# Nanobody variants against a Tat pathway signal protein

The target is a Tat pathway signal protein from Betaproteobacteria: MDVPDHPIDSENQPQENRQRARRRFIHGVGVAVPAIMTVRSPSALAAQCFAPSAAASIALLHSRLDREHLDCLGRTPGFWKNAAKPDNPNHGYWITAGGEGVLFSTVFASGFPGKTLKNVLGLGGNQNYEALGRHLAAAYLNFKIGWVPATVLSLQDLIDMWNGRAGSYSPTAGVTWNAAQIVAYLLTTMPL

The starting nanobody, numbered sequentially like the target: QVQLQESGGGLVAAGGSLRLSCAASGNISSLLAIGWYRQAPGKERELVASIIGWFFIEYADSVKGRFTISRDNAKNTVYLAMASLKPEDTAVYYCAAIDLSSDSDGLNSADNMDYWGQGTQVTVSS

Backbone model:
Amino acid sequence: MDVPDHPIDSENQPQENRQRARRRFIHGVGVAVPAIMTVRSPSALAAQCFAPSAAASIALLHSRLDREHLDCLGRTPGFWKNAAKPDNPNHGYWITAGGEGVLFSTVFASGFPGKTLKNVLGLGGNQNYEALGRHLAAAYLNFKIGWVPATVLSLQDLIDMWNGRAGSYSPTAGVTWNAAQIVAYLLTTMPL
Amino acid sequence: QVQLQESGGGLVAAGGSLRLSCAASGNISSLLAIGWYRQAPGKERELVASIIGWFFIEYADSVKGRFTISRDNAKNTVYLAMASLKPEDTAVYYCAAIDLSSDSDGLNSADNMDYWGQGTQVTVSS
């Protein structure tokens, strides 16, 4: 039995199934898989990636945990801000992630009314949770394109982070994170 | 704005120990990460150790097992405990930090730091 993706990143093909690869794939499966494997240099791609609950446990212990982890290939708000520009060499990833025309508030309730993901990625400062907004927009795109596995950081995790931004987000029992801690965690999923 | 002030540098014999302190002042609640970089003569600044949002501590391979980074929130101070010092650890050590409001693209190079201290010299004699 194969590990095909469905409407997620495999959204790319309505024909037969197709998908993942050992790592649950992202798009452009077949012929691209070998090239993708060869492009993933160990130093640039060997990022350790933890679910929010695991990251909170590491923080509580002030130590590294030797755990099995998934590789994360997430990109930062700066990367996506540039990729959103039509003439940027990475614009194809923006399109593949489905970033164009999406309102932030459609994904993150009440967030920055009327502003698209592109608009939010361009906000500066931290007034009214702007830094969290930029990082959640990037994390959403990383999720959509499959660069951060849903088993590590799901869409519901991101929504919960936004909803709990004022200090009620709880990555695990007995722990709460404020907006700055949420941003710091999200950055650990964005090594590239 | 945030200001960073290092202290604790000095001359120490090989095999010895030293503890550096980085006192942070200003709007420190806005910091995403804070850590230590060093620059030996004729070389580029390189990461020594960093704390990212209390979740991850990273060390350069050359200092793992010998250096320990820690933070005292009550004093807004980050420490670098250095043990088993070697002459190759001789450098100016800088405290550096990234702000939550930064447009920086990550934590992987000195070019992304928003704040720097003035540096403190560590000299390890043979």

All structures and binding effects here are computed predictions, not measurements.

## CDR3 and its neighbouring loops

Would S101I+D105S disrupt binding? The binder's Ser101 touches target Gly125, and its Asp105 hydrogen-bonds to target Thr76 and the Gly78 backbone.

Result: Yes, predicted binding weakens, with no reliable pose. Serine may be too short to replace aspartate, though either mutation could be responsible.

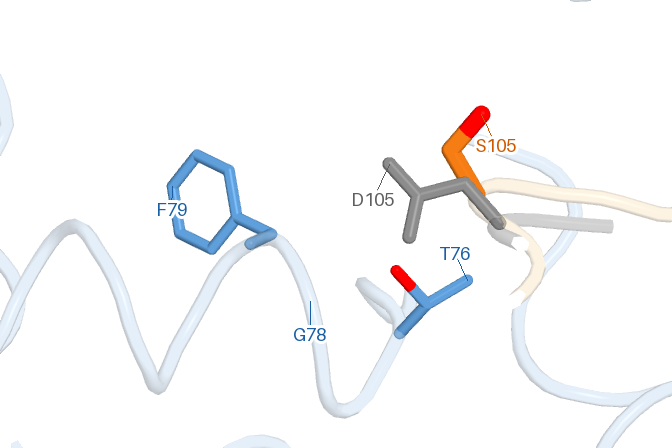
D105S near target Thr76, Gly78 and Phe79, with the old side chain gray, the new one orange and target residues blue. In every panel, a dashed line is a polar contact in that particular model; the discussion ignores those that don't recur across predictions.

If we make L32Y+W54Y+I57A+S101T, do we lose affinity? Leu32 rests on target Val183, Ala184 and Leu187. Binder Trp54 grazes target Ala59, Ser101 meets target Gly125, and binder Ile57 has no steady partner.

Result: Yes, predicted affinity falls, and the placement is uncertain. Tyrosine may be too bulky for leucine's nonpolar patch.

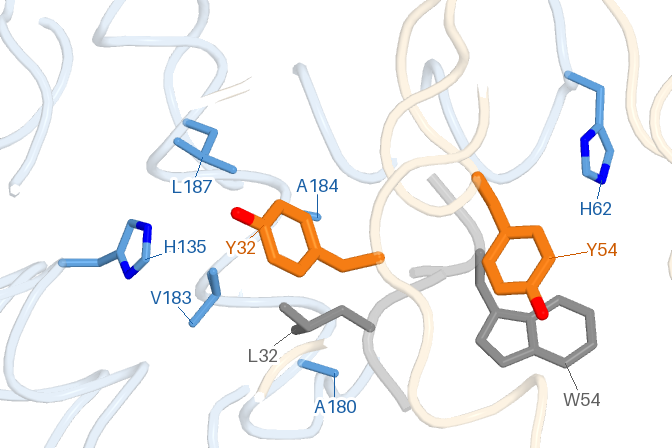
W54Y and L32Y with target His62, Val183, Ala184 and Leu187.

Would G53Y+F56W+L100E+D105L compromise the binder's hold? Gly53 brushes target Ala184, Phe56 touches target Thr188, and Asp105 has its hydrogen bonds. Binder Leu100 lies against target Asn126, Ala131, Ala180 and Val183, its backbone bonding to target Arg134.

Result: Likely, as the modelled hold loosens and no dependable pose emerges. Burying glutamate's charge among mostly nonpolar residues is one plausible cost.

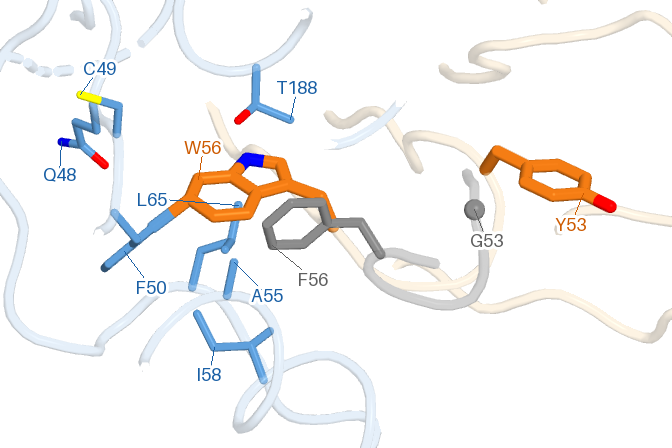
F56W and G53Y with target Phe50, Ala55, Ile58 and Thr188.

Is I57R+L100Y+G106T a tighter or looser binder than the starting design? Ile57 lacks steady contact, Leu100 occupies the pocket by target Ala131, and binder Gly106 skims target Thr76.

Result: Looser, by prediction, without a convincing pose. Tyrosine may overfill that pocket.

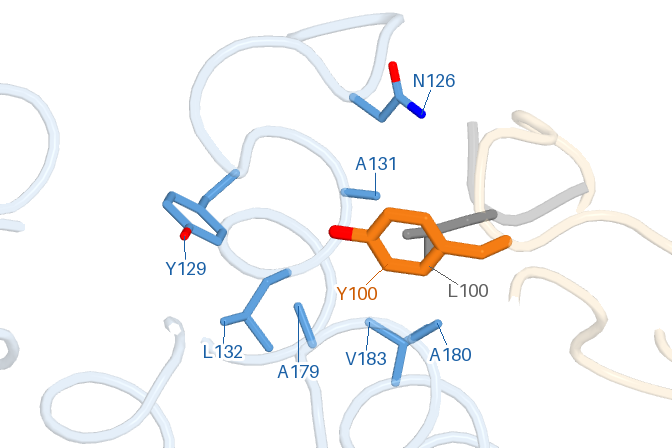
L100Y among target Asn126, Ala131, Ala180 and Val183.

Is L32A+I52L+W54G+N108G predicted to be the better binder? Leu32 covers the target's Val183 patch, Ile52 grazes target Ala184 and Thr188, Trp54 brushes target Ala59, and binder Asn108 has no regular partner.

Result: No, it is predicted worse and cannot be placed reliably. Alanine may leave the patch underfilled, but four simultaneous mutations obscure the cause.

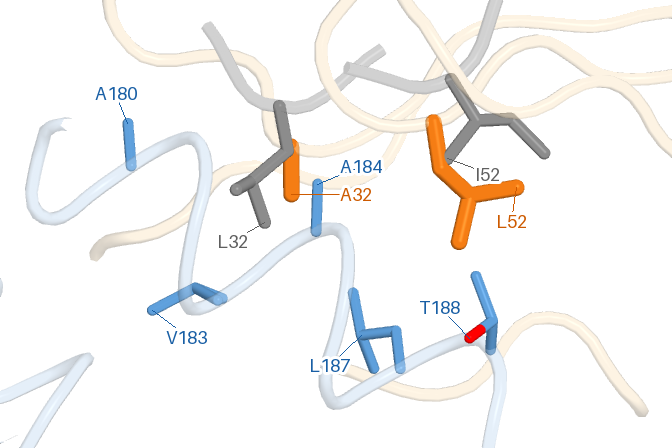
L32A and I52L beside target Val183, Ala184, Leu187 and Thr188.

What does F55Y+S102I+D105S do to complex formation? Phe55 contacts target Ala59, Trp177, Gln181 and Tyr185, Ser102 skims target Arg134, and Asp105 bonds to target Thr76 and Gly78.

Result: Complex formation is predicted to be disfavoured, with the pose unresolved. Burying a new hydroxyl or losing aspartate's bonds could contribute. The starting design remains the best so far.

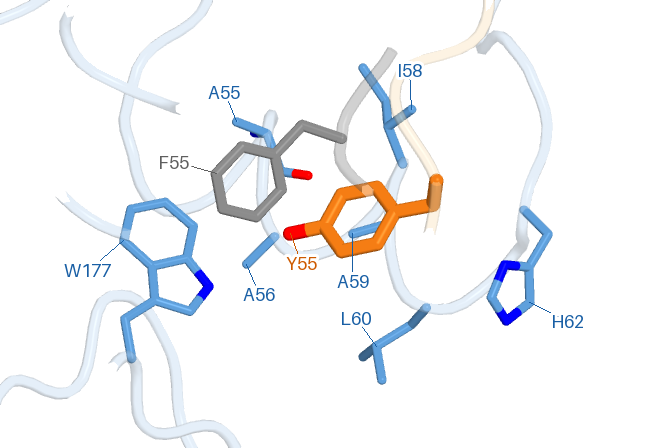
F55Y, laid onto the earlier pose, near target Ala55, Ala59 and Trp177.

## CDR2 and the surface around target Thr188

Would L32I+F55I+F56R+S104T disrupt binding? Leu32 sits on the target's Val183 patch, Phe55 by target Ala59 and Tyr185, and Phe56 on target Thr188. Binder Ser104 makes no lasting contact.

Result: No, predicted binding improves, and all four mutations carry forward. The pose shifts, costing Leu100 its backbone bond. Ile32 keeps leucine's partners, while Ile55 meets target Phe50, Ala55, Ile58, Ala59 and Thr188. Arg56 touches target Thr188 and Pro191 and hydrogen-bonds to the Met190 backbone. Thr104 bonds to target His135 and touches Leu187. Refitted packing and new hydrogen bonds may share the credit.

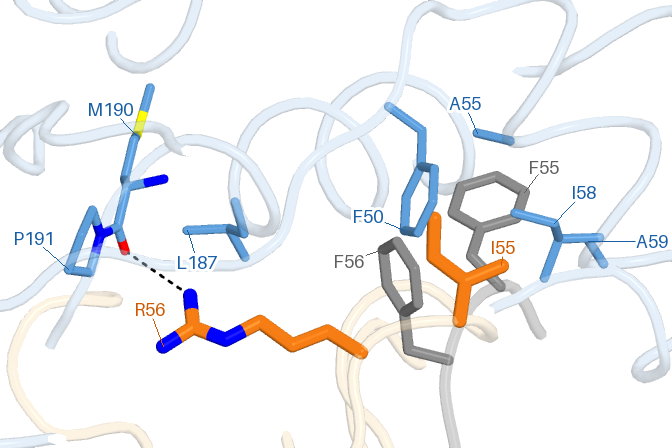
F55I and F56R with target Phe50, Ile58, Met190 and Pro191.

If we make G53P, do we lose affinity? Gly53 lightly contacts target Ala184, Tyr185 and Thr188.

Result: Yes, predicted affinity falls sharply, leaving no trustworthy pose. This position probably needs glycine's small size or backbone freedom.

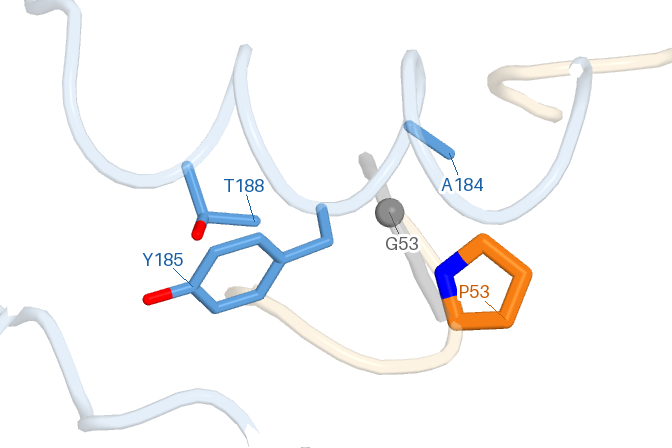
G53P, laid onto the earlier pose, beside target Ala184, Tyr185 and Thr188.

Would R56P compromise the hold? Arg56 touches target Thr188 and Pro191 and bonds to the Met190 backbone.

Result: Yes, the hold is expected to loosen. Pro56 only grazes target Phe50 and Leu61. In the shifted pose, binder Ile52 gains packing, but Ile32, Ile55 and Leu100 lose some. Proline cannot donate arginine's hydrogen bond and may distort the loop.

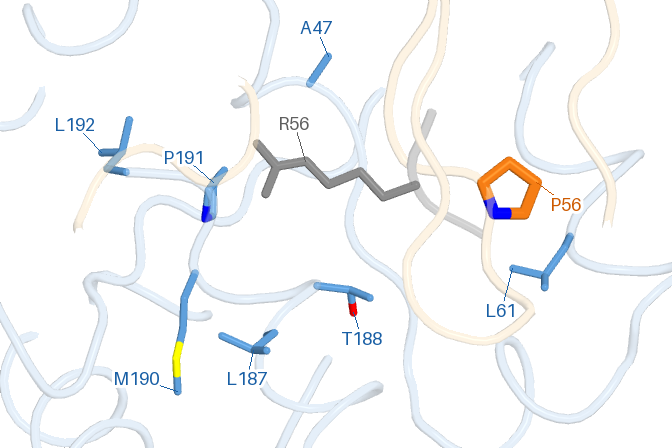
R56P with target Leu61, Thr188, Met190 and Pro191.

Is S30E+I52T+D105L tighter or looser than the best design so far? Ser30 brushes target Ala180, and Ile52 grazes target Leu187 and Thr188. Asp105 bonds to target Thr76 and the Gly78 and Phe79 backbones.

Result: It is modelled as looser. Glu30 and Thr52 make only glancing contact, and Leu105 moves to target Leu187 as the pose shifts. The new packing probably fails to repay the lost hydrogen bonds.

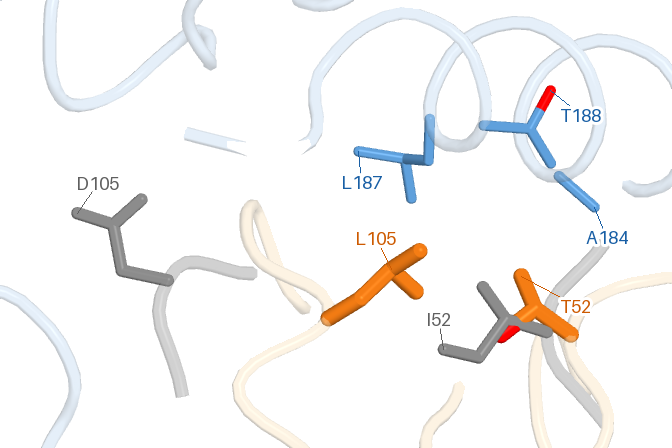
D105L and I52T near target Ala184, Leu187 and Thr188, with the old binder laid onto the new pose.

## The target's Ala179–Thr188 helix and nearby contacts

Is I52L+L100I predicted to be the better binder? Ile52 only skims target Leu187 and Thr188, while Leu100 contacts target Asn126, Ala131, Ala180 and Val183.

Result: Yes, it is predicted far better, and both mutations are kept. Leu52 settles against target Ala184, Leu187 and Thr188. Ile100 adds target Ala179, although binder Ile32 loses target Leu187. Both swaps change branching without changing size, which suggests a closer fit to the helix.

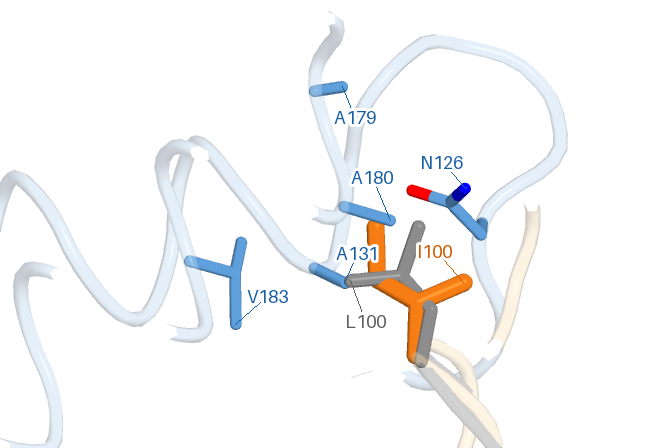
L100I among target Asn126, Ala131, Ala179, Ala180 and Val183.

How does L52K+L107Q affect complex formation? Leu52 lies on target Ala184, Leu187 and Thr188, and binder Leu107 also touches target Leu187.

Result: The complex is predicted to be less favoured. Lys52 merely brushes target Thr188, and Gln107 finds no steady partner. Polar side chains seem poorly suited to this greasy surface.

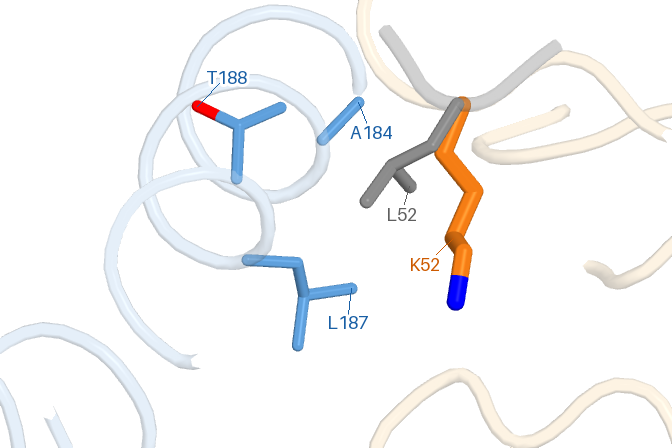
L52K beside target Ala184, Leu187 and Thr188.

Would S29R+I32L+G53R disrupt binding? Ser29's backbone bonds to target Asn178, Ile32 contacts target Ala180, Val183 and Ala184, and Gly53 grazes target Ala59 and Ala184.

Result: Yes, predicted binding suffers badly, and no credible pose is found. Leucine was accommodated at 32 in the starting design, so the arginines are likelier causes, particularly in glycine's narrow space.

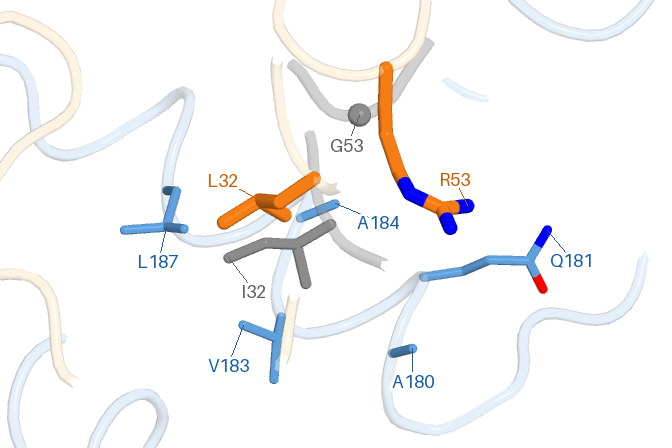
I32L and G53R near target Ala180, Val183, Ala184 and Leu187.

If we make W54G, do we lose affinity? Trp54 makes only slight contact with target Ala59.

Result: No, predicted affinity rises, giving a new best design so far. Gly54 skims target Ile58 and Ala59, and binder Ile55 gains target Tyr185. Removing an underused ring may let the loop settle. The earlier loss with W54G may therefore reflect its companion mutations or the different background.

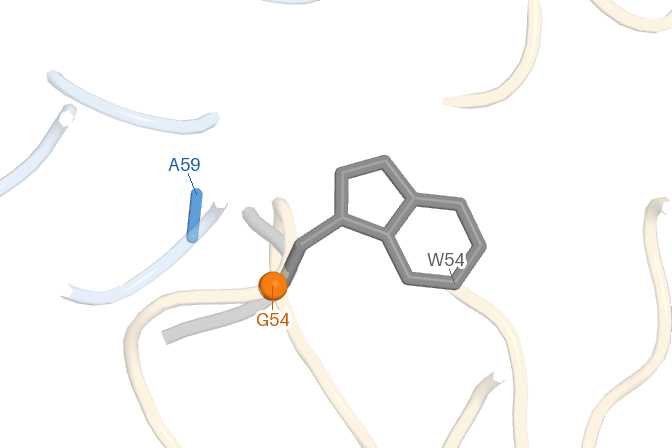
W54G next to target Ala59.

Would I55F+R56F+I100L, which restores three starting residues, compromise the hold? Ile55 contacts target Ala55, Tyr185 and Thr188, Arg56 touches target Thr188, and Ile100 fills the pocket by target Ala179.

Result: Yes, the computed hold is far weaker. The pose shifts, with Phe55 moving to target Ala59 and Gln181 and Phe56 taking over Ile55's partners. Leu100 regains its bond to target Arg134 but loses Ala179 and Ala180, and binder Ser29, Ile32 and Leu52 each lose contact. Binder Asp103 forms a salt bridge to target Lys81, which apparently cannot offset the poorer fit.

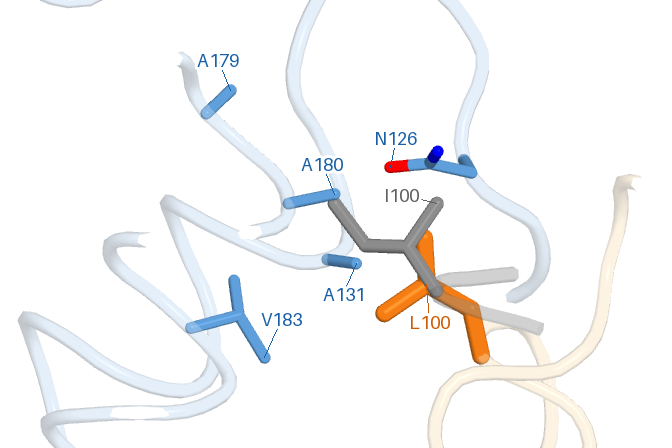
I100L among target Asn126, Ala131, Ala179, Ala180 and Val183.

## The rim of the interface

Is G53D+G54E tighter or looser than the best design so far? Gly53 brushes target Ala59 and Ala184, and Gly54 brushes target Ile58 and Ala59.

Result: Much looser, by prediction. Asp53 has no stable partner, although Glu54 hydrogen-bonds to target His62 and binder Arg56 to the target's Leu187 backbone. These gains do not explain the loss; adjacent negative charges or reduced loop flexibility might.

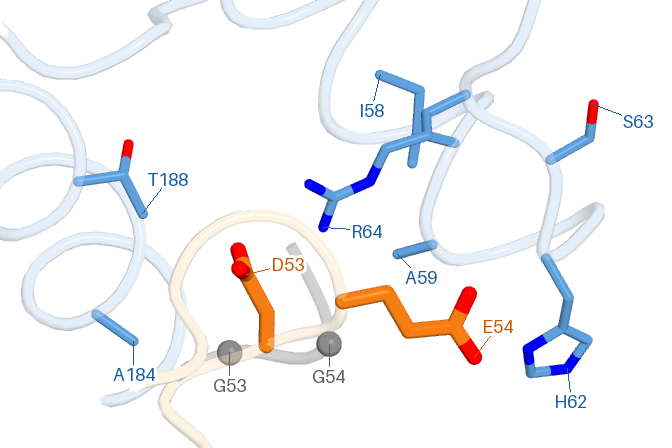
G54E and G53D near target Ile58, Ala59, His62 and Ala184.

Is S29A+L31G predicted to be the better binder? Ser29's backbone bonds to target Asn178, and binder Leu31 grazes target Ala180.

Result: No, it is predicted far worse, with no settled pose. Alanine could make the same backbone bond, so the contacts explain little. CDR1 may lose its shape.

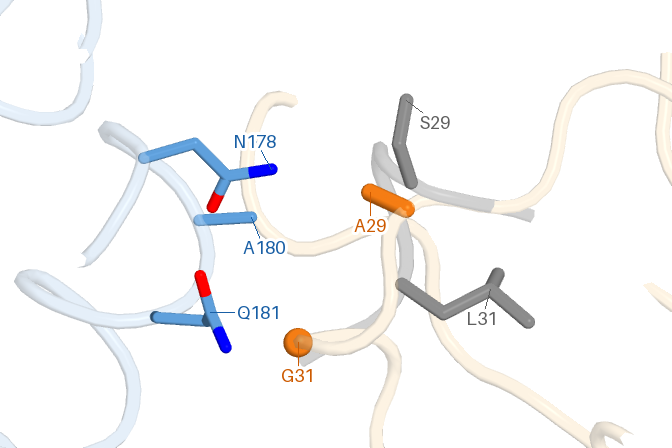
S29A and L31G, laid onto the earlier pose, near target Asn178, Ala180 and Gln181.

What does E58K+L107F+N108Y do to complex formation? Binder Glu58 and Asn108 have no steady partners, and Leu107 only skims target Leu187.

Result: Complex formation is predicted to be favoured, and all three mutations stay. Phe107 contacts target Leu187 and Leu192, Tyr108 also meets Leu192, and Lys58 remains unengaged. Binder Arg56 gains bonds to the target's Leu187 and Met190 backbones, while binder Asp105 loses its bonds to target Thr76 and Gly78. The rings probably help by covering more nonpolar surface.

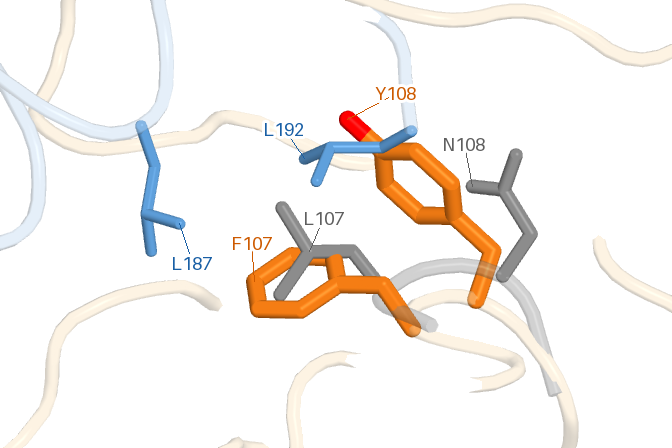
L107F and N108Y with target Leu187 and Leu192.

## What this target wants

That last variant is the best overall, predicted to bind far better than the start, with a confidently modelled interface: QVQLQESGGGLVAAGGSLRLSCAASGNISSLIAIGWYRQAPGKERELVASILGGIRIKYADSVKGRFTISRDNAKNTVYLAMASLKPEDTAVYYCAAIDISSDTDGFYSADNMDYWGQGTQVTVSS

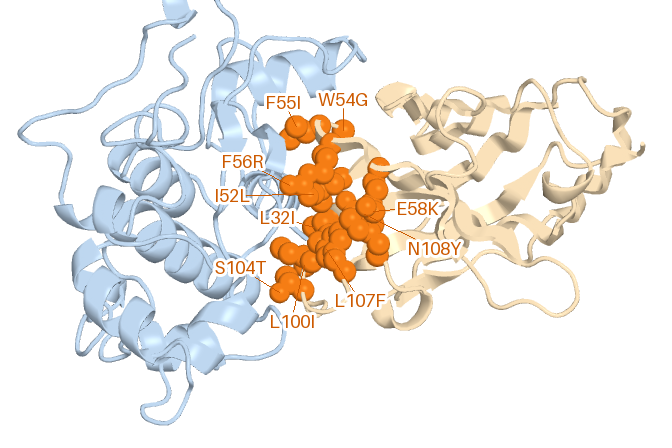
The whole final complex, target pale blue and binder pale orange, with side chains that differ from the start as orange spheres.

The predictions favour close nonpolar packing along the target's Ala179–Thr188 helix, carried by the binder's aliphatic Ile32, Leu52, Ile55 and Ile100. They also favour aromatic rings at binder positions 107 and 108 near target Leu192, and glycines at binder positions 53 and 54. Around this core, binder Arg56 bonds to the target's Leu187 and Met190 backbones, Thr104 to target Thr76, and the backbones of binder Ser29 and Arg71 to target Asn178 and His62, respectively.

Proline at binder position 53 or 56 is predicted to weaken binding. Variants with polar residues at 52, glutamate at 100, tyrosine at 32 or 100, or replacements at 29 also fare worse, though always alongside other mutations. Overall, the predictions favour fitting the helix closely over adding hydrogen bonds or salt bridges at the expense of that fit.